Researcher: The target is a bacterial C4-type zinc ribbon domain-containing protein: MGEVKRLEMTMRVLIQLQNCDSQIRDFQSKKATAPVKIQRLEEGLKLAEKQLEEELDQLELLKKERRQAEQDIEDLENQINKSNIKLANIKSNKEYKAALKEIGDLNTGKGNLEDKVLGIMEEIETLEERCAVSKARKKDLEEKFEKDRDEVLKTLEAIDKDLKSLEKKRERFCQIIDEDLLRRYDSLKEHRGGLAINPVIQGVCQGCHMGIPPQKFNELVRGEELMSCPHCMRIIYWSEDKRFQDVGV

The starting design is an 89-residue minibinder: GSSFDAFSILLKDEDGEEHELLVAVRKRGGKEKSNVLLEDKNTGEFYAVKADPDLLKLIEEYQNADEDEKEEIADEIMELAQELIEEDD

Modelled complex:
């Protein structure tokens, strides 16, 4: 009479302990993904920051090139002006024609630089637009990062509370279970994919999916002692034993 | 060997329905924390309370009581167990 109730309590506690351990494992798995999630968000933001920095550096280089070309144009204008002043004082036809050719060459060079400046100005305008787009994208990513990070941290706090509660519940079950049985449970859990206890359905162990020998199955149906699957050593119970249905639902 | 005794206590709720309370009591009064574990089989809820001397006495009285007396003792067990749970919280 007391032994039948002791078996019933032992099995119900073991089933609940396994449910508790499964929940602990699930929460620990969720918690373990948080550093990866945060790292991916940070990497995305760092990439956007690097791209913007590179575009701003390119823009500054183009502006420097524009300023240099504009200075070169000014230098050529000064040379043309000086040559025109000299031209007014030349008395030799030979020297006069050579000076006109020199001024013509200077004007051609100036025109080429003016075309270059126009091309640089077009590149600057295009790159300024790209910088504006990249700045907006970076700002959007910063706002998303802060929101998503806060959500991850809030989720972690909730998980830690749930884990504390589950660990307390686990301790309560462990205080009742015999130490040898608890060690056996822990060993099976560790070596059998987290399932130390399972039902037998239609004579088949649901842990290893092997059939239970008829004599052992008849003993399992009687339900008078704690039994193990002869193939996987998991603790077993008959799925239709009402004592063990709906435990922890 | 076993480290606990187990038995059933029958309770009636306010609607008159019977509920089975499965109780585990540790056999030895060791120096370690001794607990009484109770499961309400209707809800599946487990309660762990310290092994209070008054609680243990009520449990023993339940085991030795006549059927008429058991109902009243079961109510006292549940009331005291609930108080002990709240004190630990």
């Amino acid at each position: 009479m007391g032994e039948v109730k002791r078996l019933e309590m032992t099995m119900r506690v073991l089933i609940q302990l396994q449910n508790c351990d499964s929940q602990i494992r699930d929460f620990q798995s969720k918690k373990a993904t948080a550093p990866v999630k945060i790292q991916r968000l940070e990497e995305g933001l760092k990439l956007a920051e690097k791209q913007l920095e590179e575009e701003l550096d390119q823009l500054e280089l183009l502006k420097k090139e524009r300023r240099q070309a504009e200075q070169d144009i000014e230098d050529l204008e000064n040379q043309i002006n000086k040559s025109n002043i000299k031209l007014a004082n030349i008395k030799s036809n030979k020297e006069y024609k050579a000076a006109l050719k020199e001024i013509g060459d200077l004007n051609t060079g100036k025109g080429n630089l003016e075309d270059k400046v126009l091309g640089i100005m077009e590149e600057i305008e295009t790159l300024e637009e790209r910088c504006a787009v990249s700045k907006a994208r970076k700002k959007d990513l910063e706002e998303k990062f802060e929101k998503d990070r806060d959500e991850v941290l809030k989720t972690l706090e909730a998980i830690d509370k749930d884990l504390k509660s589950l660990e307390k519940k686990r301790e309560r079950f462990c205080q009742i279970i015999d130490e040898d049985l608890l060690r056996r449970y822990d060993s099976l859990k560790e070596h059998r994919g987290g399932l130390a206890i399972n039902p037998v359905i239609q004579g088949v162990c649901q842990g290893c999916h092997m059939g239970i020998p008829p004599q052992k199955f008849n003993e399992l149906v009687r339900g008078e002692e704690l039994m193990s699957c002869p193939h996987c050593m998991r603790i077993i119970y008959w799925s239709e034993d009402k004592r063990f249905q709906d435990v922890g639902v | 060997g076993s480290s606990f005794d187990a038995f059933s206590i029958l309770l009636k709720d306010e609607d008159g329905e019977e509920h089975e309370l499965l109780v585990a009591v540790r056999k030895r009064g060791g120096k370690e924390k001794s607990n009484v574990l109770l499961e309400d089989k209707n809800t599946g809820e487990f309660y762990a309370v310290k092994a209070d001397p008054d609680l243990l006495k009520l449990i023993e009285e339940y085991q030795n009581a006549d059927e008429d007396e058991k109902e009243e003792i079961a109510d006292e067990i549940m009331e005291l167990a609930q108080e002990l749970i709240e004190e630990d919280d």

Where does it sit?

Modeller: Its sheet and an adjoining loop lie against two helical stretches of the target, around Lys5 to Gln16 and Lys168 to Ile176. Target Met9, Val13, Phe173 and Ile176 form a hydrophobic patch bordered by polar and charged residues. Every structure and binding outcome here is computed rather than measured.

Researcher: The first trial is Asn35→His/Leu37→Met. On the binder's third strand, Asn35 hydrogen-bonds to target Gln175, and Leu37 rests on Met9 and Ile176. Is this an improvement?

Modeller: No, a predicted regression, with no reliable docked arrangement. Histidine may not reproduce the amide's hydrogen bond, and flexible methionine may pack less firmly, but the two effects can't be separated.

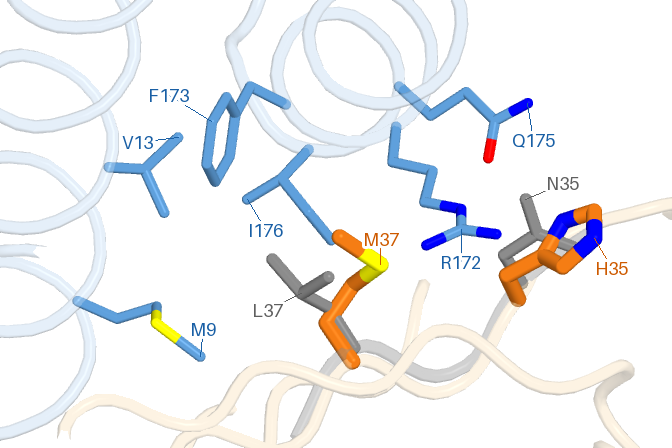
Asn35→His/Leu37→Met near target Met9, Gln175 and Ile176, with old side chains gray, new ones orange and target residues blue. Here and below, any dashes link polar atoms that lie close in one sampled model; the description keeps to bonds found in a majority of the models.

Researcher: Would you keep Leu37→Ala/Phe46→Tyr? Phe46, on the binder's fourth strand, contacts target Met9, Val13, Gln16 and Phe173, alongside Leu37.

Modeller: Drop it; predicted binding suffers badly, and the binder's placement becomes uncertain. Alanine probably leaves a gap over the hydrophobic patch, while tyrosine brings a hydroxyl that is costly to bury.

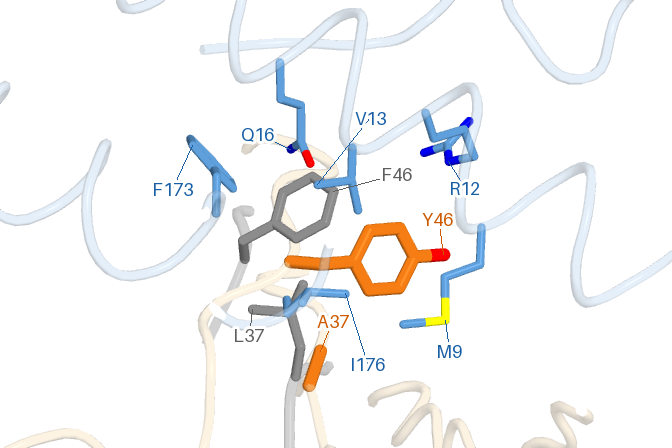
Leu37→Ala/Phe46→Tyr beside target Met9, Val13, Phe173 and Ile176.

Researcher: Summarise the consequence of Ser3→Pro/Phe7→Tyr/Ala24→Leu. Binder Ser3, in a loop, grazes target Ile176 to Asp178, and Phe7 grazes Lys5. Ala24, on the second strand, sits against Met9 and Ile176.

Modeller: Greatly reduced predicted binding, without a dependable pose. Leucine may be too bulky where alanine fits, though proline could also distort the loop.

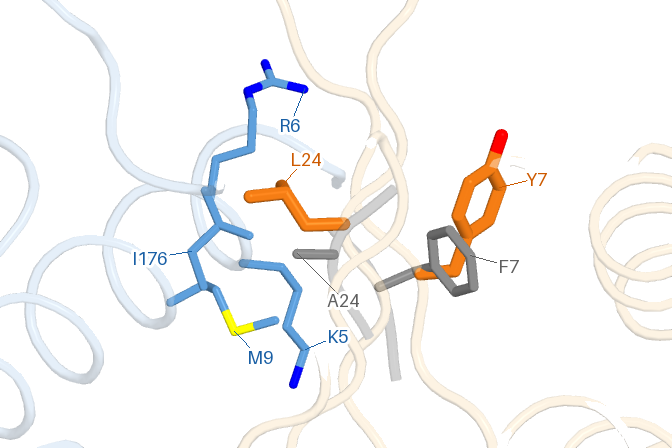
Ala24→Leu and Phe7→Tyr with target Lys5, Met9 and Ile176.

Researcher: Does Phe4→Ile/Leu37→Arg weaken the interaction? The binder's loop residue Phe4 lies on target Arg6, Met9 and Ile176, sharing the last two with Leu37.

Modeller: Yes, severely in the prediction, and no convincing complex emerges. Arginine likely puts a charge on the hydrophobic patch, and isoleucine offers less surface than the ring.

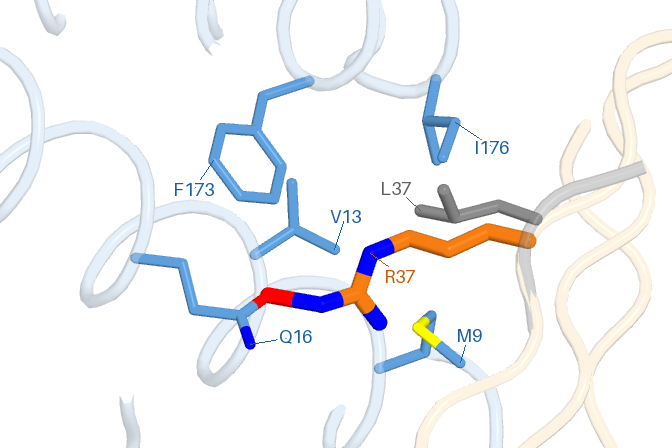
Leu37→Arg near target Met9, Phe173 and Ile176.

Researcher: Is Leu22→Asn/Phe46→Arg a better binder than the parent sequence? Leu22, on the second strand, touches target Glu8 and Met9, while Phe46 covers Val13 and its neighbours.

Modeller: No, it's predicted to be far poorer, with no settled position. Both substitutions replace hydrophobic packing with groups that prefer water, and arginine may also be repelled by target Arg12.

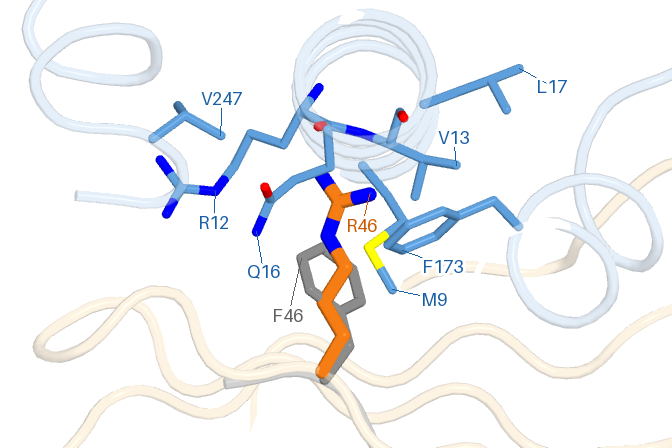
Phe46→Arg, laid onto the parent's pose, with target Arg12, Val13 and Phe173.

Researcher: Binder Arg26, on the second strand, hydrogen-bonds to the backbone of target Gln175, and Phe46 meets the hydrophobic patch. What's the effect of Arg26→Met/Phe46→Ile?

Modeller: Negative, and strongly so in the model, which can't place the binder confidently. Methionine's side chain cannot donate that hydrogen bond, and isoleucine probably covers less of the patch.

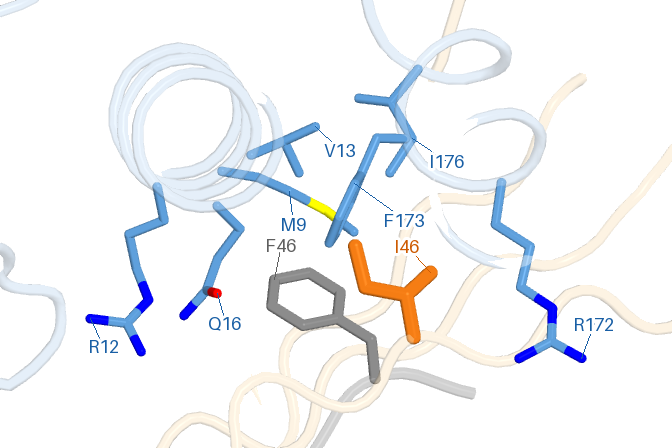
Phe46→Ile near target Met9, Val13 and Phe173.

Researcher: Does Phe4→Leu/Phe7→Tyr/Glu39→Val improve binding? Phe4 packs against target Arg6, Met9 and Ile176, Phe7 brushes Lys5, and Glu39, on the third strand, forms a salt bridge with Arg12.

Modeller: No, predicted binding falls and the docking is unreliable. Both variants lacking the Phe4 ring fare poorly, which hints that its broad surface matters, though other substitutions accompany it each time.

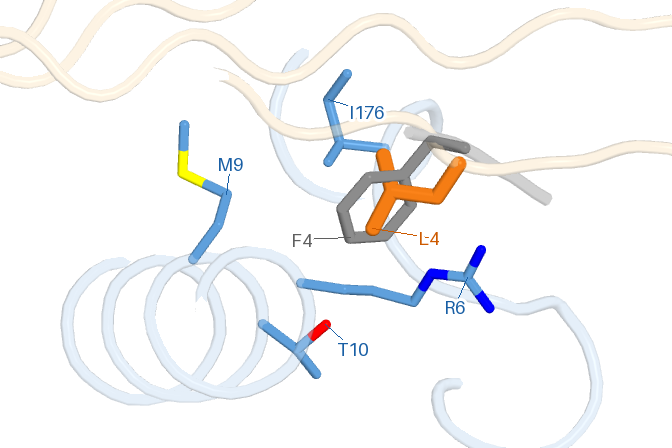
Phe4→Leu beside target Arg6, Met9 and Ile176.

Researcher: Keep or drop Arg26→Lys/Lys70→Arg? Arg26 holds the target's Gln175 backbone, while Lys70, on the binder's second helix, has no lasting target contact.

Modeller: Keep it; predicted binding improves, and this becomes the parent sequence. Lysine is also a long, positive donor and retains the hydrogen bond, while Arg70 makes no steady contact either. The contacts don't explain the gain.

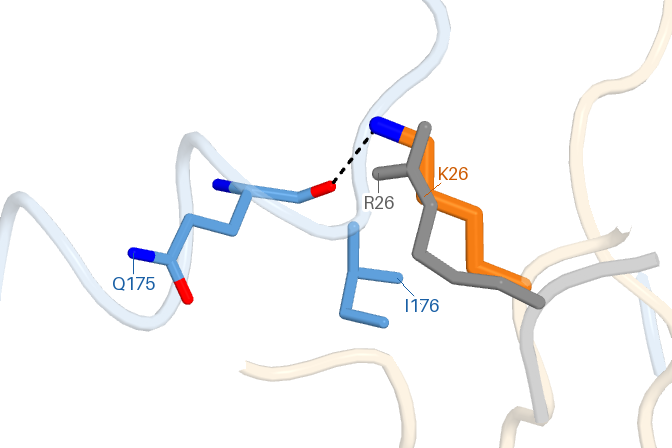
Arg26→Lys beside target Gln175 and Ile176.

Researcher: What follows from Glu39→Gln/Phe46→Leu? In this parent, Glu39 pairs with target Arg12, and Phe46 touches Val13, Gln16 and Phe173.

Modeller: Sharply reduced predicted binding, with no trustworthy pose. Glutamine gives up the charge pairing, and leucine may fill the phenylalanine's space poorly. Either could contribute.

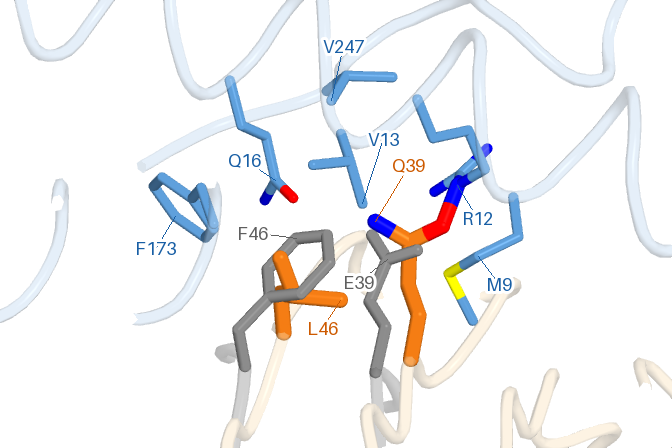
Glu39→Gln/Phe46→Leu with target Arg12, Val13, Gln16 and Phe173.

Researcher: Does Phe46→Ile/Ala48→Ser weaken the interaction? Along the binder's fourth strand, Phe46 contacts target Val13, Gln16 and Phe173, and Ala48 contacts Arg172.

Modeller: Yes, it's predicted to weaken. The binder shifts, and Ile46 keeps Gln16 and Phe173 but loses Val13, while Ser48 still meets Arg172. Binder Lys41 moves away from the like-charged Arg12, but that relief apparently doesn't offset the thinner packing.

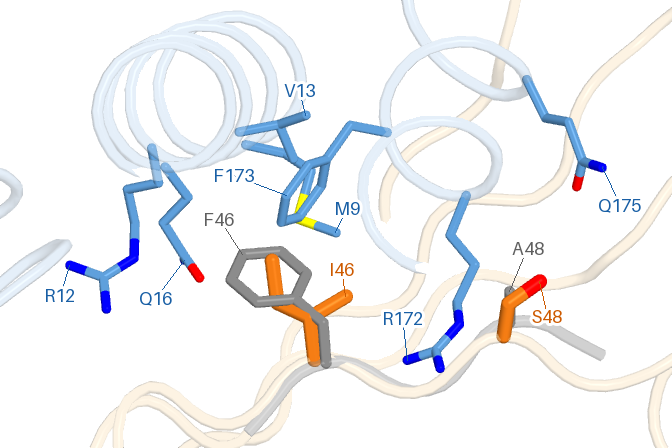
Phe46→Ile/Ala48→Ser near target Val13, Gln16, Arg172 and Phe173.

Researcher: Does Glu20→Gln/Phe46→Trp beat the parent sequence? Glu20, on the second strand, makes a salt bridge with target Lys5 but lies near Glu8. Phe46 has the same three partners.

Modeller: No, it's a poorer binder in the prediction. Trp46 keeps those partners and adds Met9 and Arg12, while Gln20 only skims Lys5. The lost salt bridge may outweigh the extra packing, or the larger ring may fit awkwardly.

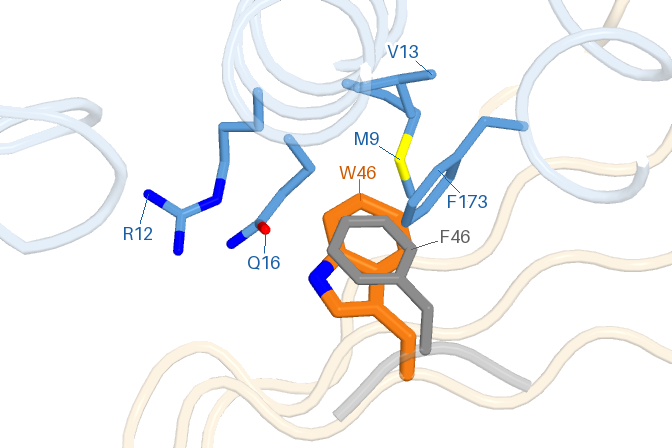
Phe46→Trp among target Met9, Arg12, Val13, Gln16 and Phe173.

Researcher: What does Leu37→Tyr/Ile85→Gln do? Leu37 rests on target Met9 and Ile176, and Ile85, on the binder's second helix, makes no persistent target contact.

Modeller: Positive, as predicted, so both substitutions join the parent sequence. Tyr37 packs against Gln175 and Ile176 and hydrogen-bonds to the Gln175 backbone. Gln85 lies against Arg172 and hydrogen-bonds to it. Binder Phe46 trades Gln16 for packing and a backbone hydrogen bond with Arg172, and Glu39 bonds to Gln16, while the Ala6 contact with Arg6 and the Ala24 contact with Ile176 lapse.

Tyrosine plausibly suits the patch's edge by combining a hydrophobic ring with a hydrogen-bonding tip, which methionine, alanine and arginine don't. Gln85 may share the credit.

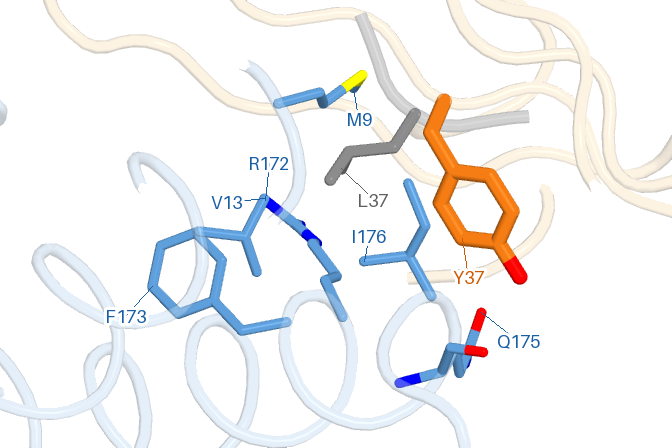
Leu37→Tyr near target Met9, Gln175 and Ile176.

Researcher: Is Lys26→Thr/Leu38→Met an improvement? Lys26 bonds to the target's Gln175 backbone, and Leu38, on the third strand, makes only slight contact with Met9.

Modeller: No, a large predicted regression, leaving the binding position unresolved. Threonine is probably too short to reach that backbone. This fits arginine and lysine both serving there, although Met38 could also disturb the sheet.

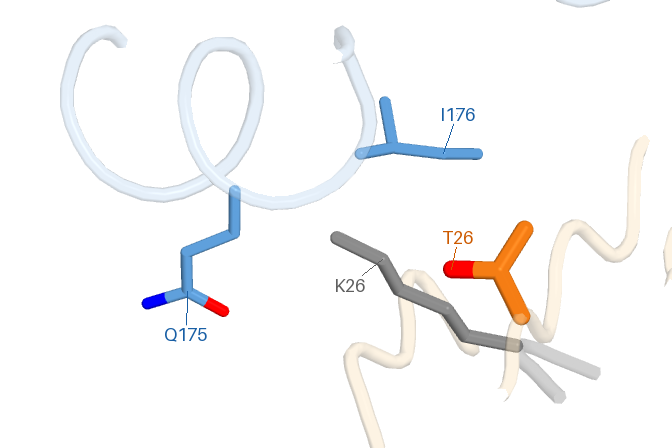
Lys26→Thr, laid onto the parent's pose, with target Gln175 and Ile176.

Researcher: Would you keep Ala24→Gly/Glu39→Ile/Gly44→Asn? Ala24 touches target Met9, and Glu39 has a salt bridge to Arg12 and a hydrogen bond to Gln16. Gly44, on the fourth strand, just brushes Gln16.

Modeller: Keep it; modelled binding improves, making this the parent sequence. Ile39 packs against Met9, which Gly24 now hardly touches. Asn44 hydrogen-bonds to Arg12 and the Asp246 backbone, and its own backbone bonds to Gln16. Binder Ala6 regains Arg6, while Phe46 loses its hydrogen bond to Arg172.

Asparagine seems to take over the glutamate's polar partners, leaving position 39 free for hydrophobic packing. That may be what the earlier valine and glutamine variants lack, though none of these substitutions appears alone.

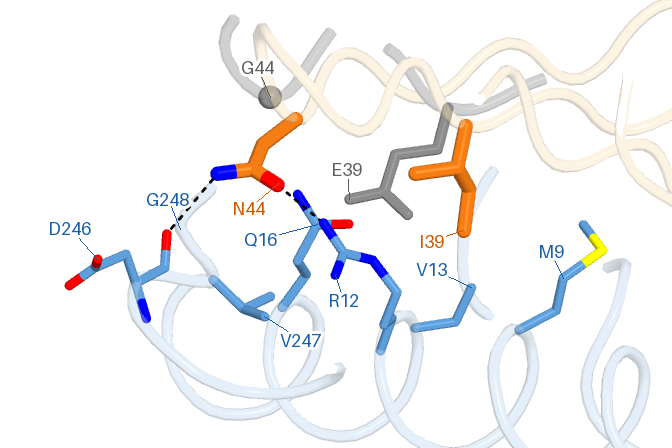
Glu39→Ile and Gly44→Asn with target Met9, Arg12, Gln16 and Asp246.

Researcher: Summarise Lys31→Asp/Asn44→Gly. Lys31, in a binder loop, has no stable target contact, and Asn44 links target Arg12, Gln16 and Asp246.

Modeller: Reduced predicted binding, so the parent stands. Gly44 keeps the backbone bond to Gln16 but loses the other two, and Asp31 has no steady contact. The missing amide is the likely cause, though an indirect effect of the charge reversal remains possible.

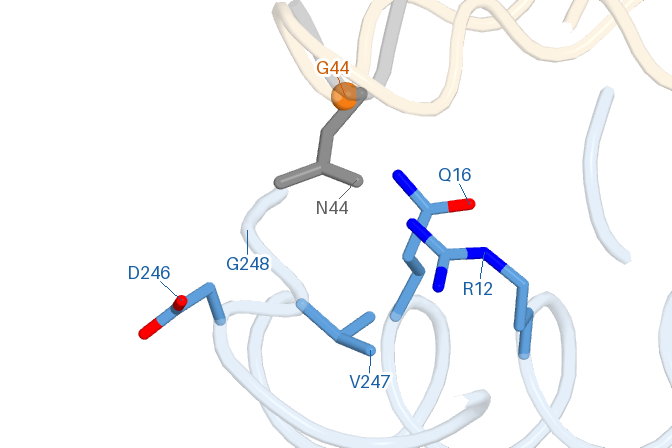
Asn44→Gly near target Arg12, Gln16 and Asp246.

Researcher: Which design is best overall?

Modeller: The one carrying Ala24→Gly/Arg26→Lys/Leu37→Tyr/Glu39→Ile/Gly44→Asn/Lys70→Arg/Ile85→Gln. It is predicted to bind far better than the start, with a confidently modelled interface.

Its sequence is: GSSFDAFSILLKDEDGEEHELLVGVKKRGGKEKSNVYLIDKNTNEFYAVKADPDLLKLIEEYQNADEDEREEIADEIMELAQELQEEDD

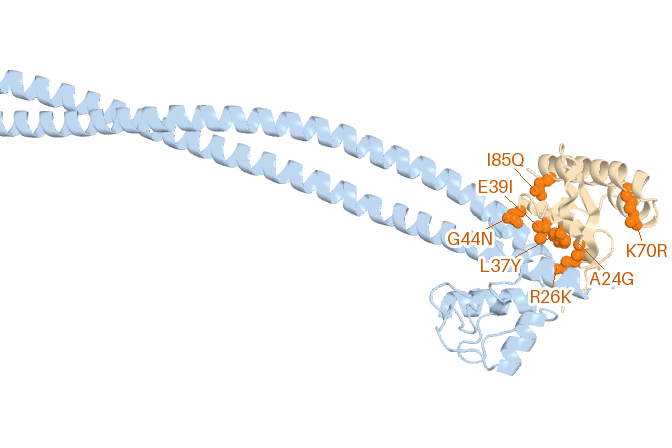
The whole final complex, with the target pale blue, the binder pale orange and side chains that differ from the start as orange spheres.

Researcher: So what does this target want from a binder?

Modeller: The predictions favor a hydrophobic centre surrounded by hydrogen bonds. Binder Phe4, Leu22 and Ile39 cover target Met9, and Phe46 covers Val13, Arg172, Phe173 and Ile176. Every variant replacing either phenylalanine does worse, though always alongside other substitutions.

At the rim, they favor a long donor at binder position 26, Asn35 and Tyr37, all bonding to target Gln175, and Asn44 bridging Arg12 and Asp246. Binder Glu20, Lys41 and Asp89 pair with target Lys5, Glu8 and Arg172 respectively, and Ala48 and Gln85 also rest against Arg172.

They argue against charges on the hydrophobic patch, smaller replacements for the aromatic rings, bulk at position 24, and removing a polar contact unless another residue takes over its partner.